Reading an antibody interface with DsrE

The target is the sulfur reduction protein DsrE from the Terrabacteria group, and the sequence used here may be a single domain of it. The site is a mostly helical surface with adjoining loops, where charged and nonpolar side chains lie close together.

Target sequence: MTAKLLCVGLHATDDQTLAALPFVTALGAKSGGIDVEIALVGEAVYLMKDEVARSVHGVGFPPLSELLEKTISAEIPIWI

The binder is an antibody Fv, made of a heavy-chain and a light-chain variable domain.

Starting design: VH: EVQLQQFGAELVKPGASVKISCKASGYTFTERSIDWVKQSHGKSLEWIGDILPYFDLAVYNQKFKGKATLTVDKSSSTAYMELRSLTSEDTAIYYCARRDSYSLAHWGQGTSVTVSS VL: DIVMTQSPSSLSVSAGEKVTMSCKSSQSLSNGYYGKDYLAWYQQKPGQPPKLLISGASTRASGVPDRFTGSGSGTDFTLTISSVQAEDLAVYYCQNGDKKHGTFGAGTKLELK

The predicted pose of the binder on its target:
């Protein structure tokens, strides 16, 4: 059985807290045993540049670079 | 100042389990992963796994799945590693380290685990 | 699994000499998302935990002397010490920074003559 969730990212430096949400949601879902993937569109595509990712820190969340590291290590697919 | 405090040395019998701790200070504990590394005497370092406390989400080296369990206690800013079904091959120093951008920038002093009859 | 091969296994040099040591990986270490080589170098002195020297193949960690230089890309990486000091006696480890395969090399032991 597959419970599937696609988290869509739309933001980067334009809104640092919203930029983090697709990753926070996906990692939370993964920790709860839900099959999840991420799609980055629009501004969020820029998060795939290291310097952009390191500049993003949403309020109350881990830094975006840390969220991305964990997303990759947890084998959550990221589509661009 | 980031510090990772590891406590004690453990002498344990084969077949038993041991749980070792790593108390973190000097940063927001939930926002950074803690990694665990094994070093047998006179040998190289082996990465065991990491845990990101924000999600309580651990990722393991395949070699250590079933051997090691990583947990955190957010209220005390403490990470734990439990090793089960101990054998003499588990005799080693076990380090915790805080990860910064794919590198282990801050290390604890290690906990020595000795497995003997 | 990614195998990290360090060579030589040991070096014996005089103080002030330049040393170079090699770390080779069985697969490219370029991170597919950023295109960066996440190769780290660590120094470990007897009785101490490892200490980060170099991250990202070539970025010196805070407080690491300029005599330590990391270079290379892909599968071939080098740590160079331009003028060895007595306090540099240690074992040096490279590590693949890929979380899934965070494998260490076997180490290169640096000794003074």

Residues are numbered sequentially along each chain, not by an antibody numbering scheme. All structures and outcomes here come from comparing computed models, and none is measured. Each step alters the running best, which is initially the starting design.

Light-chain Tyr34, in CDR-L1, rests against target Met48, Lys49, Asp50, Ala53 and Leu68. Is a colleague right to expect poorer binding from Tyr34 to Ser? No, predicted binding is comparable, and the running best stays. Serine touches only target Asp50, and neighboring light-chain residues lose some contacts too. The ring's broad contact apparently adds little net benefit.

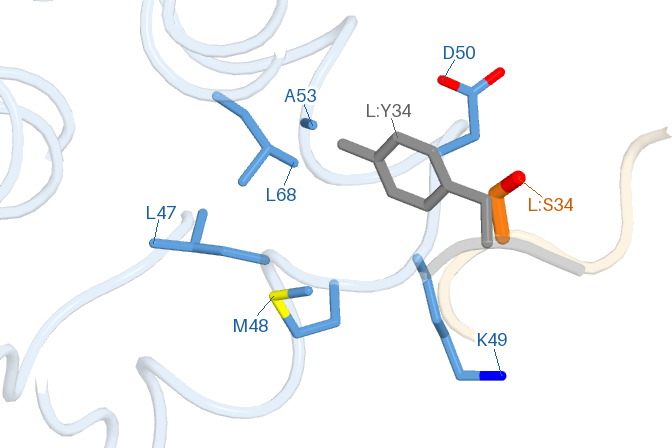
Light-chain Tyr34 to Ser near target Met48, Lys49 and Asp50, with the old side chain gray, the new one orange and target residues blue. Throughout, dashed lines are the polar contacts of just the one model drawn; the text goes by what most predictions agree on, which may be fewer bonds.

Heavy-chain Glu31, in CDR-H1, lies against target Phe61 and Pro62. Is the Glu31 to Ser variant predicted to be tighter or looser than the running best? Neither, so the change is set aside. Serine keeps the contact with Pro62 and loses Phe61, which suggests that neither glutamate's length nor its charge is essential here.

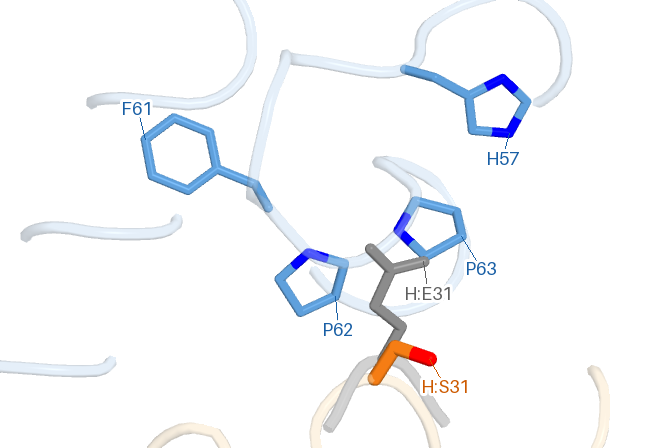
Heavy-chain Glu31 to Ser beside target Phe61 and Pro62.

Light-chain Lys36 forms a salt bridge with target Asp50, though it also sits near the positive target Arg54. Light-chain Lys100, in CDR-L3, pairs with target Glu75. Do Lys36 to Met and Lys100 to Asp together bring about stronger predicted binding? No, it weakens, and both are dropped. Methionine still touches Asp50 but has no charge to offer, and aspartate makes no lasting contact. Losing both salt bridges is the likely cost, though this step cannot divide it between them.

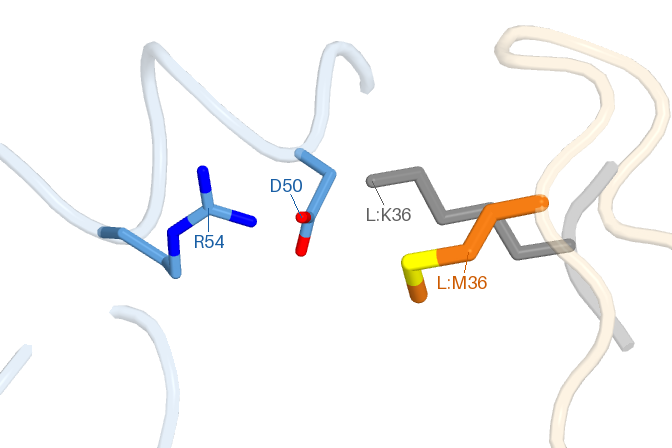
Light-chain Lys36 to Met near target Asp50 and Arg54.

Heavy-chain Tyr102, in CDR-H3, leans on target Glu69 and makes a backbone hydrogen bond with it. Would Tyr102 to Val be worth keeping? Not especially: modelled binding barely changes, and tyrosine stays. Valine only grazes Glu69, so these contacts seem to contribute little in this design.

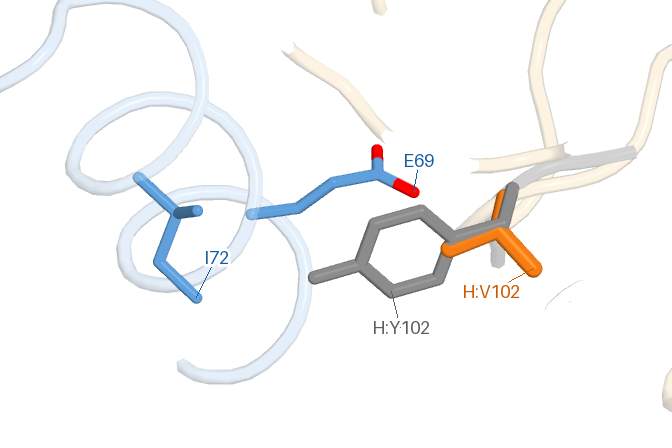
Heavy-chain Tyr102 to Val near target Glu69 and Ile72.

Light-chain Tyr38, in CDR-L1, only brushes target Asp50. How does Tyr38 to Leu compare with the running best? It is predicted to match it and is not adopted. Leucine has no stable contact with the target, while light-chain Tyr33 shifts its packing and heavy-chain Tyr102 lets go of target Glu69. Tyrosine was probably giving little to lose, and a nonpolar replacement has nothing to offer an aspartate.

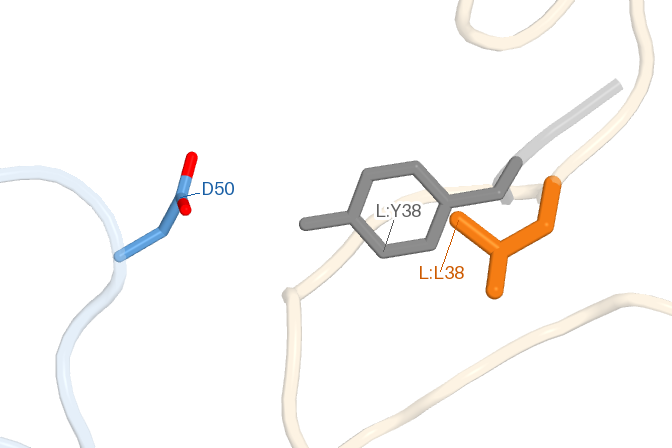
Light-chain Tyr38 to Leu near target Asp50.

Heavy-chain Phe55, in CDR-H2, sits against a nonpolar patch of target Val24, Leu27, Gly28 and Leu67. A colleague expects Phe55 to Tyr to bind more poorly; does the model agree? Yes, predicted binding is weaker, and phenylalanine stays. The added hydroxyl donates a hydrogen bond to the backbone of Val24, but the ring loses Leu67, and heavy-chain Leu57 no longer presses on target Lys70. The new bond probably fails to repay the disturbed packing and the cost of taking a hydroxyl out of water.

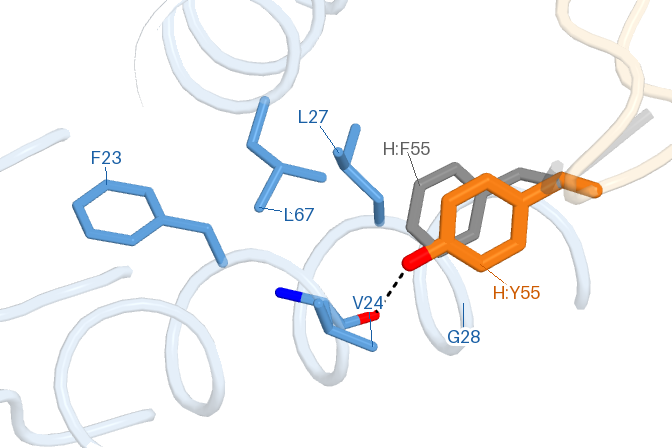
Heavy-chain Phe55 to Tyr among target Val24, Leu27, Gly28 and Leu67.

Heavy-chain Arg99, in CDR-H3, makes only glancing contact with target Glu66 and Glu69. Is Arg99 to Lys a tighter or a looser binder in the model? Neither, and the running best stands. Lysine merely skims Glu69. Neither long positive side chain forms a salt bridge, which may be why exchanging them matters so little.

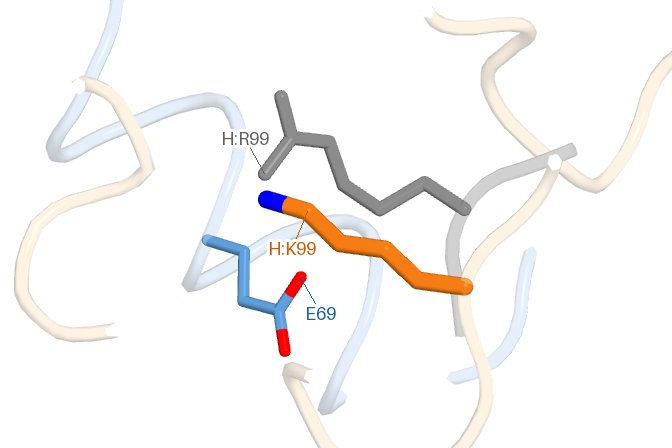
Heavy-chain Arg99 to Lys near target Glu69.

Heavy-chain Ser101, in the same loop, is just within reach of target Glu69. Does Ser101 to Asp strengthen predicted binding? No, it matches the running best, which is retained. Aspartate makes no persistent contact, so it probably stays far enough from the glutamate to avoid much repulsion.

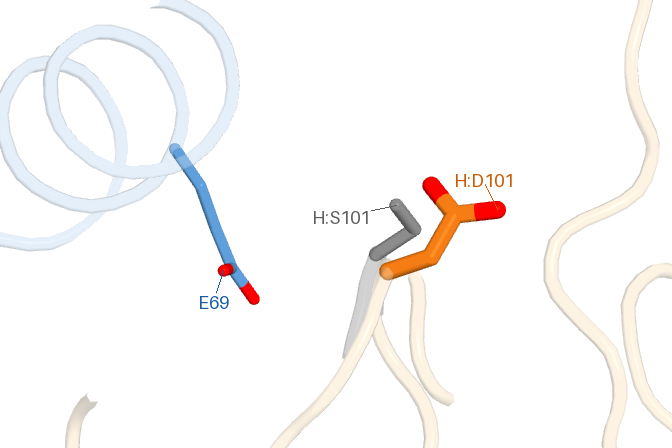
Heavy-chain Ser101 to Asp near target Glu69.

Heavy-chain Arg32, in CDR-H1, hardly meets target Pro63 and Glu66, and heavy-chain Arg99 is just as loosely engaged with Glu66 and Glu69. Would Arg32 to Tyr with Arg99 to Ser be worth keeping? Yes, predicted binding improves, and this becomes the running best. Tyrosine settles against Pro63 and Glu66, while serine hydrogen bonds to Glu66. A ring and a short hydroxyl seem to fit here better than two flexible arginines, despite the lost positive charge. Neither change is tested alone, so the credit belongs to the pair.

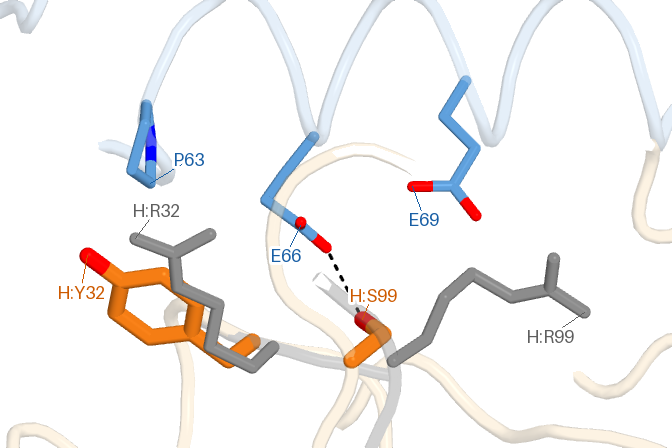
Heavy-chain Arg32 to Tyr and Arg99 to Ser near target Pro63, Glu66 and Glu69.

In this design, heavy-chain Phe55 still covers its nonpolar patch, and light-chain Lys100 touches target Ser73 and bridges to Glu75. How does Phe55 to Tyr with Lys100 to Asp compare with the running best? It is predicted to bind far more weakly, and both changes are discarded. Tyrosine again trades target Leu67 for a hydrogen bond to the Val24 backbone, aspartate has no firm contact, and heavy-chain Leu57 loses its hold on target Lys70. The drop exceeds that from tyrosine alone, hinting that the charge reversal adds harm, although the underlying design differs too.

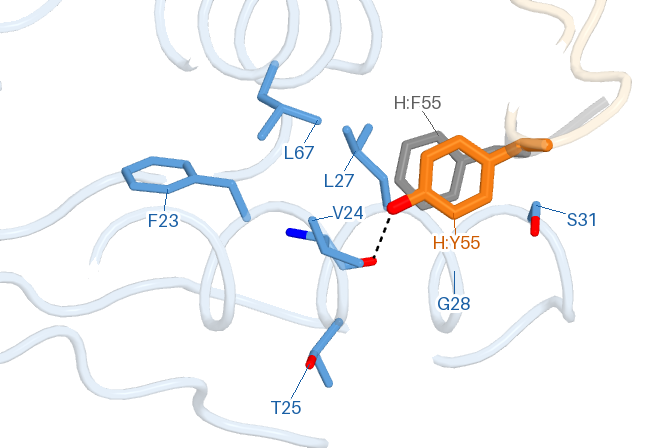
Heavy-chain Phe55 to Tyr beside target Val24, Leu27, Gly28 and Leu67.

Heavy-chain Leu57, in CDR-H2, contacts target Ser31 and Lys70 and makes a backbone hydrogen bond with Lys70. Is a colleague right to expect Leu57 to Trp to bind more poorly? Yes, according to the model, so leucine remains. Tryptophan lies against target Leu27, Lys30 and Ser31 and gives up Lys70 altogether. The large ring probably cannot fit where leucine does, and its new packing does not appear to compensate.

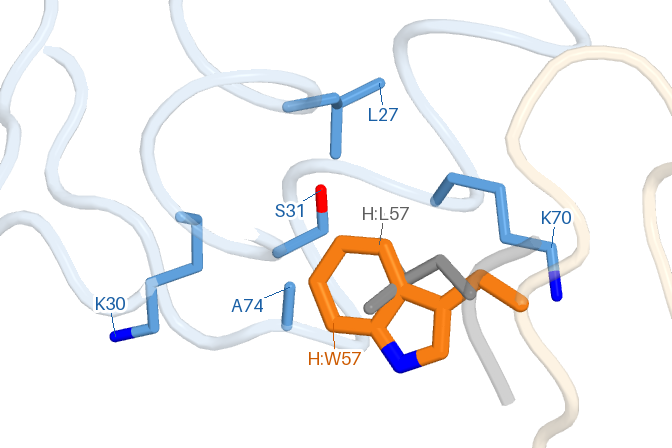
Heavy-chain Leu57 to Trp near target Leu27, Lys30, Ser31 and Lys70.

Light-chain Tyr38 now hydrogen bonds to target Asp50. Is Tyr38 to Arg predicted to be tighter or looser than the running best? Tighter, and it is carried forward. Arginine forms a salt bridge with Asp50, and heavy-chain Ser101 gains contact with target Arg54. Nearby, light-chain Tyr33 trades target Ile72 and Ile78 for Ile80, and light-chain Tyr34 leaves target Met48. Since leucine at position 38 made no real difference earlier, the gain likely comes from a positive charge that reaches the aspartate.

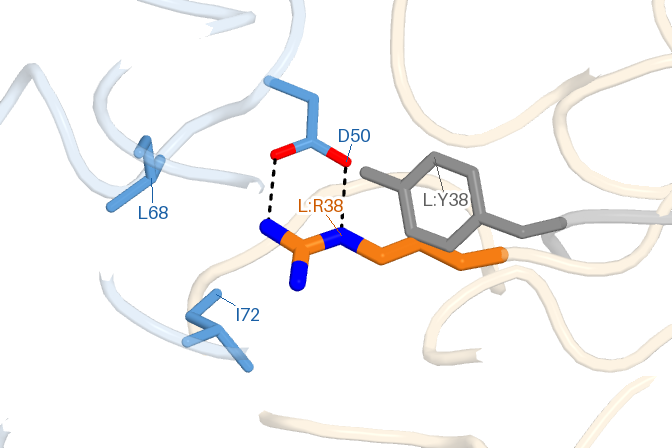
Light-chain Tyr38 to Arg near target Asp50, Leu68 and Ile72.

Heavy-chain Tyr54, in CDR-H2, lies against target Phe61 and Pro62. Does Tyr54 to Leu bring about stronger binding in the model? No, it weakens, and tyrosine is kept. Leucine touches only Pro62, and the adjacent heavy-chain Phe55 loses target Leu67. A flat aromatic ring likely suits the phenylalanine and proline better, and may also help position its neighbor.

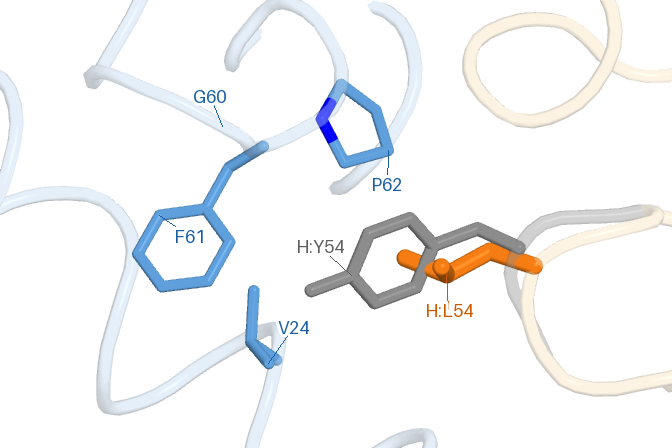
Heavy-chain Tyr54 to Leu beside target Phe61 and Pro62.

With light-chain Arg38 in place, heavy-chain Phe55 still contacts target Val24, Leu27, Gly28 and Leu67. Would Phe55 to Tyr be worth keeping in this setting? No, predicted binding declines, and the running best stands. Once more the hydroxyl bonds to the Val24 backbone and the ring loses Leu67. This time the other contacts hold, which points to the fit at the patch itself as the cause.

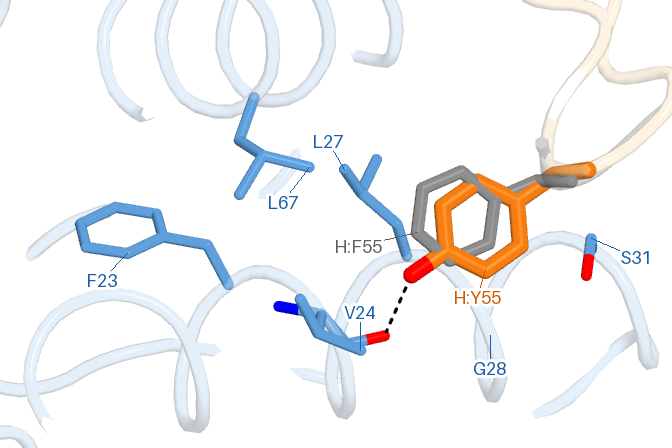
Heavy-chain Phe55 to Tyr against target Val24, Leu27, Gly28 and Leu67.

Light-chain Tyr34 now meets the target only through a backbone-to-backbone hydrogen bond with Asp50. How does Tyr34 to Ser compare with the running best? It is predicted to outperform it and takes its place. Serine keeps that bond, which needs no particular side chain, while light-chain Tyr33 loses target Ile80. The contacts do not explain the gain. Perhaps removing the ring costs less now that it no longer packs, whereas in the starting design the same change was neutral.

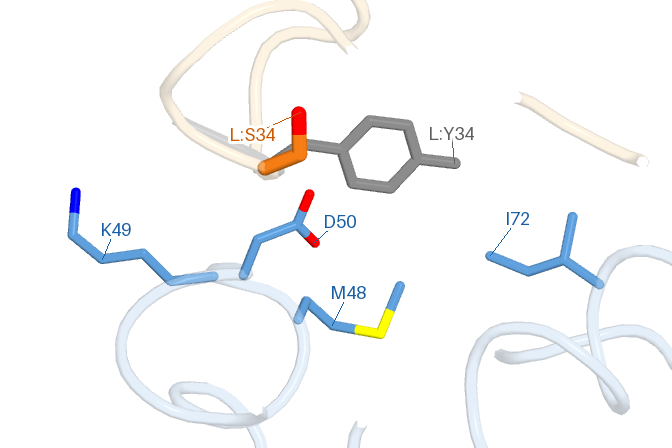
Light-chain Tyr34 to Ser near target Met48, Lys49 and Asp50.

Heavy-chain Ser33, in CDR-H1, lightly touches target Glu66 and Lys70. Heavy-chain Tyr102 now rests on target Asp50, Glu69 and Ile72, keeping its backbone hydrogen bond with Glu69. Is a colleague right to expect poorer binding from Ser33 to Arg with Tyr102 to Arg? Yes, predicted binding is much weaker, and neither is kept. Arg33 makes a backbone hydrogen bond with Glu66 and touches Glu69. Arg102 bridges to target Asp50 but comes close to the positive target Arg54. Heavy-chain Ser99 loses its bond to Glu66, and heavy-chain Ser101 leaves Arg54. Crowding and repulsion plausibly outweigh the new bridge, though neither change can be blamed alone.

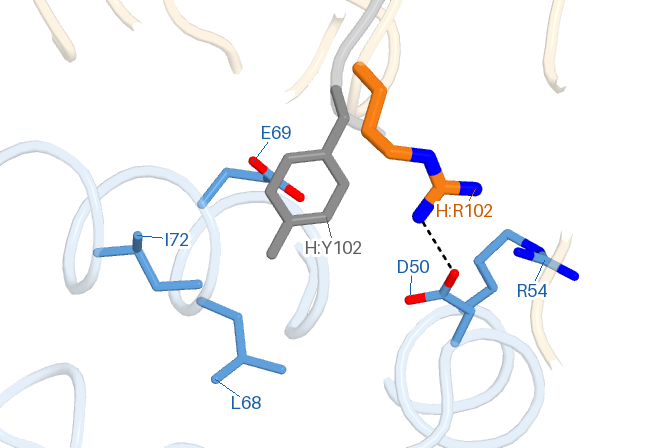
Heavy-chain Tyr102 to Arg near target Asp50, Arg54 and Glu69.

Heavy-chain Leu52, in CDR-H2, touches target Lys70, and light-chain Tyr33, in CDR-L1, touches target Met48. Do Leu52 to Tyr and Tyr33 to Ile together give a tighter or a looser predicted binder? Looser, so both are dropped. Isoleucine keeps Met48, and the new tyrosine reaches target Pro62 and Leu67 as well as Lys70. Other contacts appear too, but heavy-chain Glu31 loses target His57 and Phe61, and heavy-chain Tyr32 loses Pro63. The larger residue may displace CDR-H1, although the two changes are not separated.

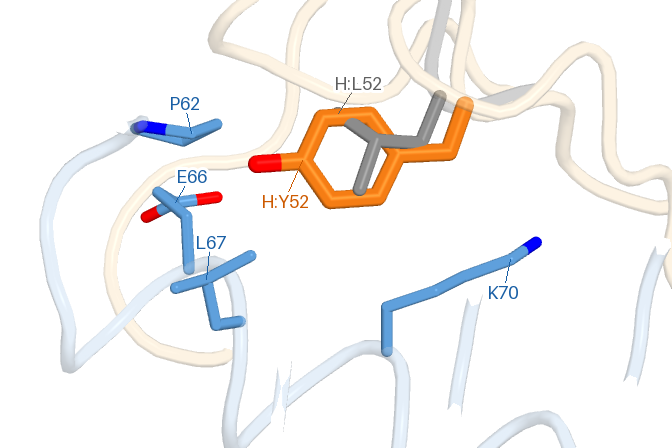
Heavy-chain Leu52 to Tyr near target Pro62, Leu67 and Lys70.

The best design overall carries heavy-chain Arg32 to Tyr and Arg99 to Ser, with light-chain Tyr38 to Arg and Tyr34 to Ser. It is predicted to bind far better than the starting design, and its interface is modelled with confidence.

Final design: VH: EVQLQQFGAELVKPGASVKISCKASGYTFTEYSIDWVKQSHGKSLEWIGDILPYFDLAVYNQKFKGKATLTVDKSSSTAYMELRSLTSEDTAIYYCARSDSYSLAHWGQGTSVTVSS VL: DIVMTQSPSSLSVSAGEKVTMSCKSSQSLSNGYSGKDRLAWYQQKPGQPPKLLISGASTRASGVPDRFTGSGSGTDFTLTISSVQAEDLAVYYCQNGDKKHGTFGAGTKLELK

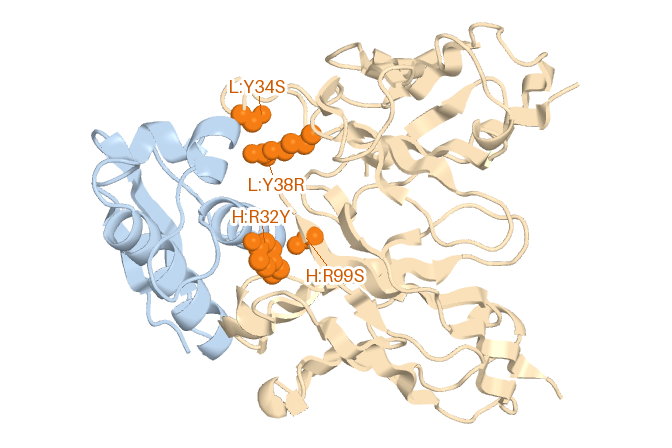
The whole final complex, with the target pale blue, the binder pale orange and side chains that differ from the start as orange spheres.

The predictions favor keeping CDR-H2 closely fitted to this target. That means phenylalanine at heavy-chain 55 for the Val24, Leu27, Gly28 and Leu67 patch, an aromatic ring at heavy-chain 54 for Phe61 and Pro62, and leucine at heavy-chain 57 beside Lys70. Target Lys70 also pairs with heavy-chain Asp50, which is never varied. Around target Pro63 and Glu66, the models prefer tyrosine at heavy-chain 32 together with serine at heavy-chain 99. At target Asp50, they prefer arginine at light-chain 38 and, once that is present, a small serine at light-chain 34.

They disfavor a hydroxyl on the heavy-chain 55 ring, leucine at heavy-chain 54 and tryptophan at heavy-chain 57. Aspartate at light-chain 100 is suspect, though it is only tested alongside other changes. Acidic as much of the site is, the predictions also argue against adding arginines at heavy-chain 33 and 102 together. Positive charge is favored where it can reach an acid without disturbing neighboring contacts or approaching target Arg54.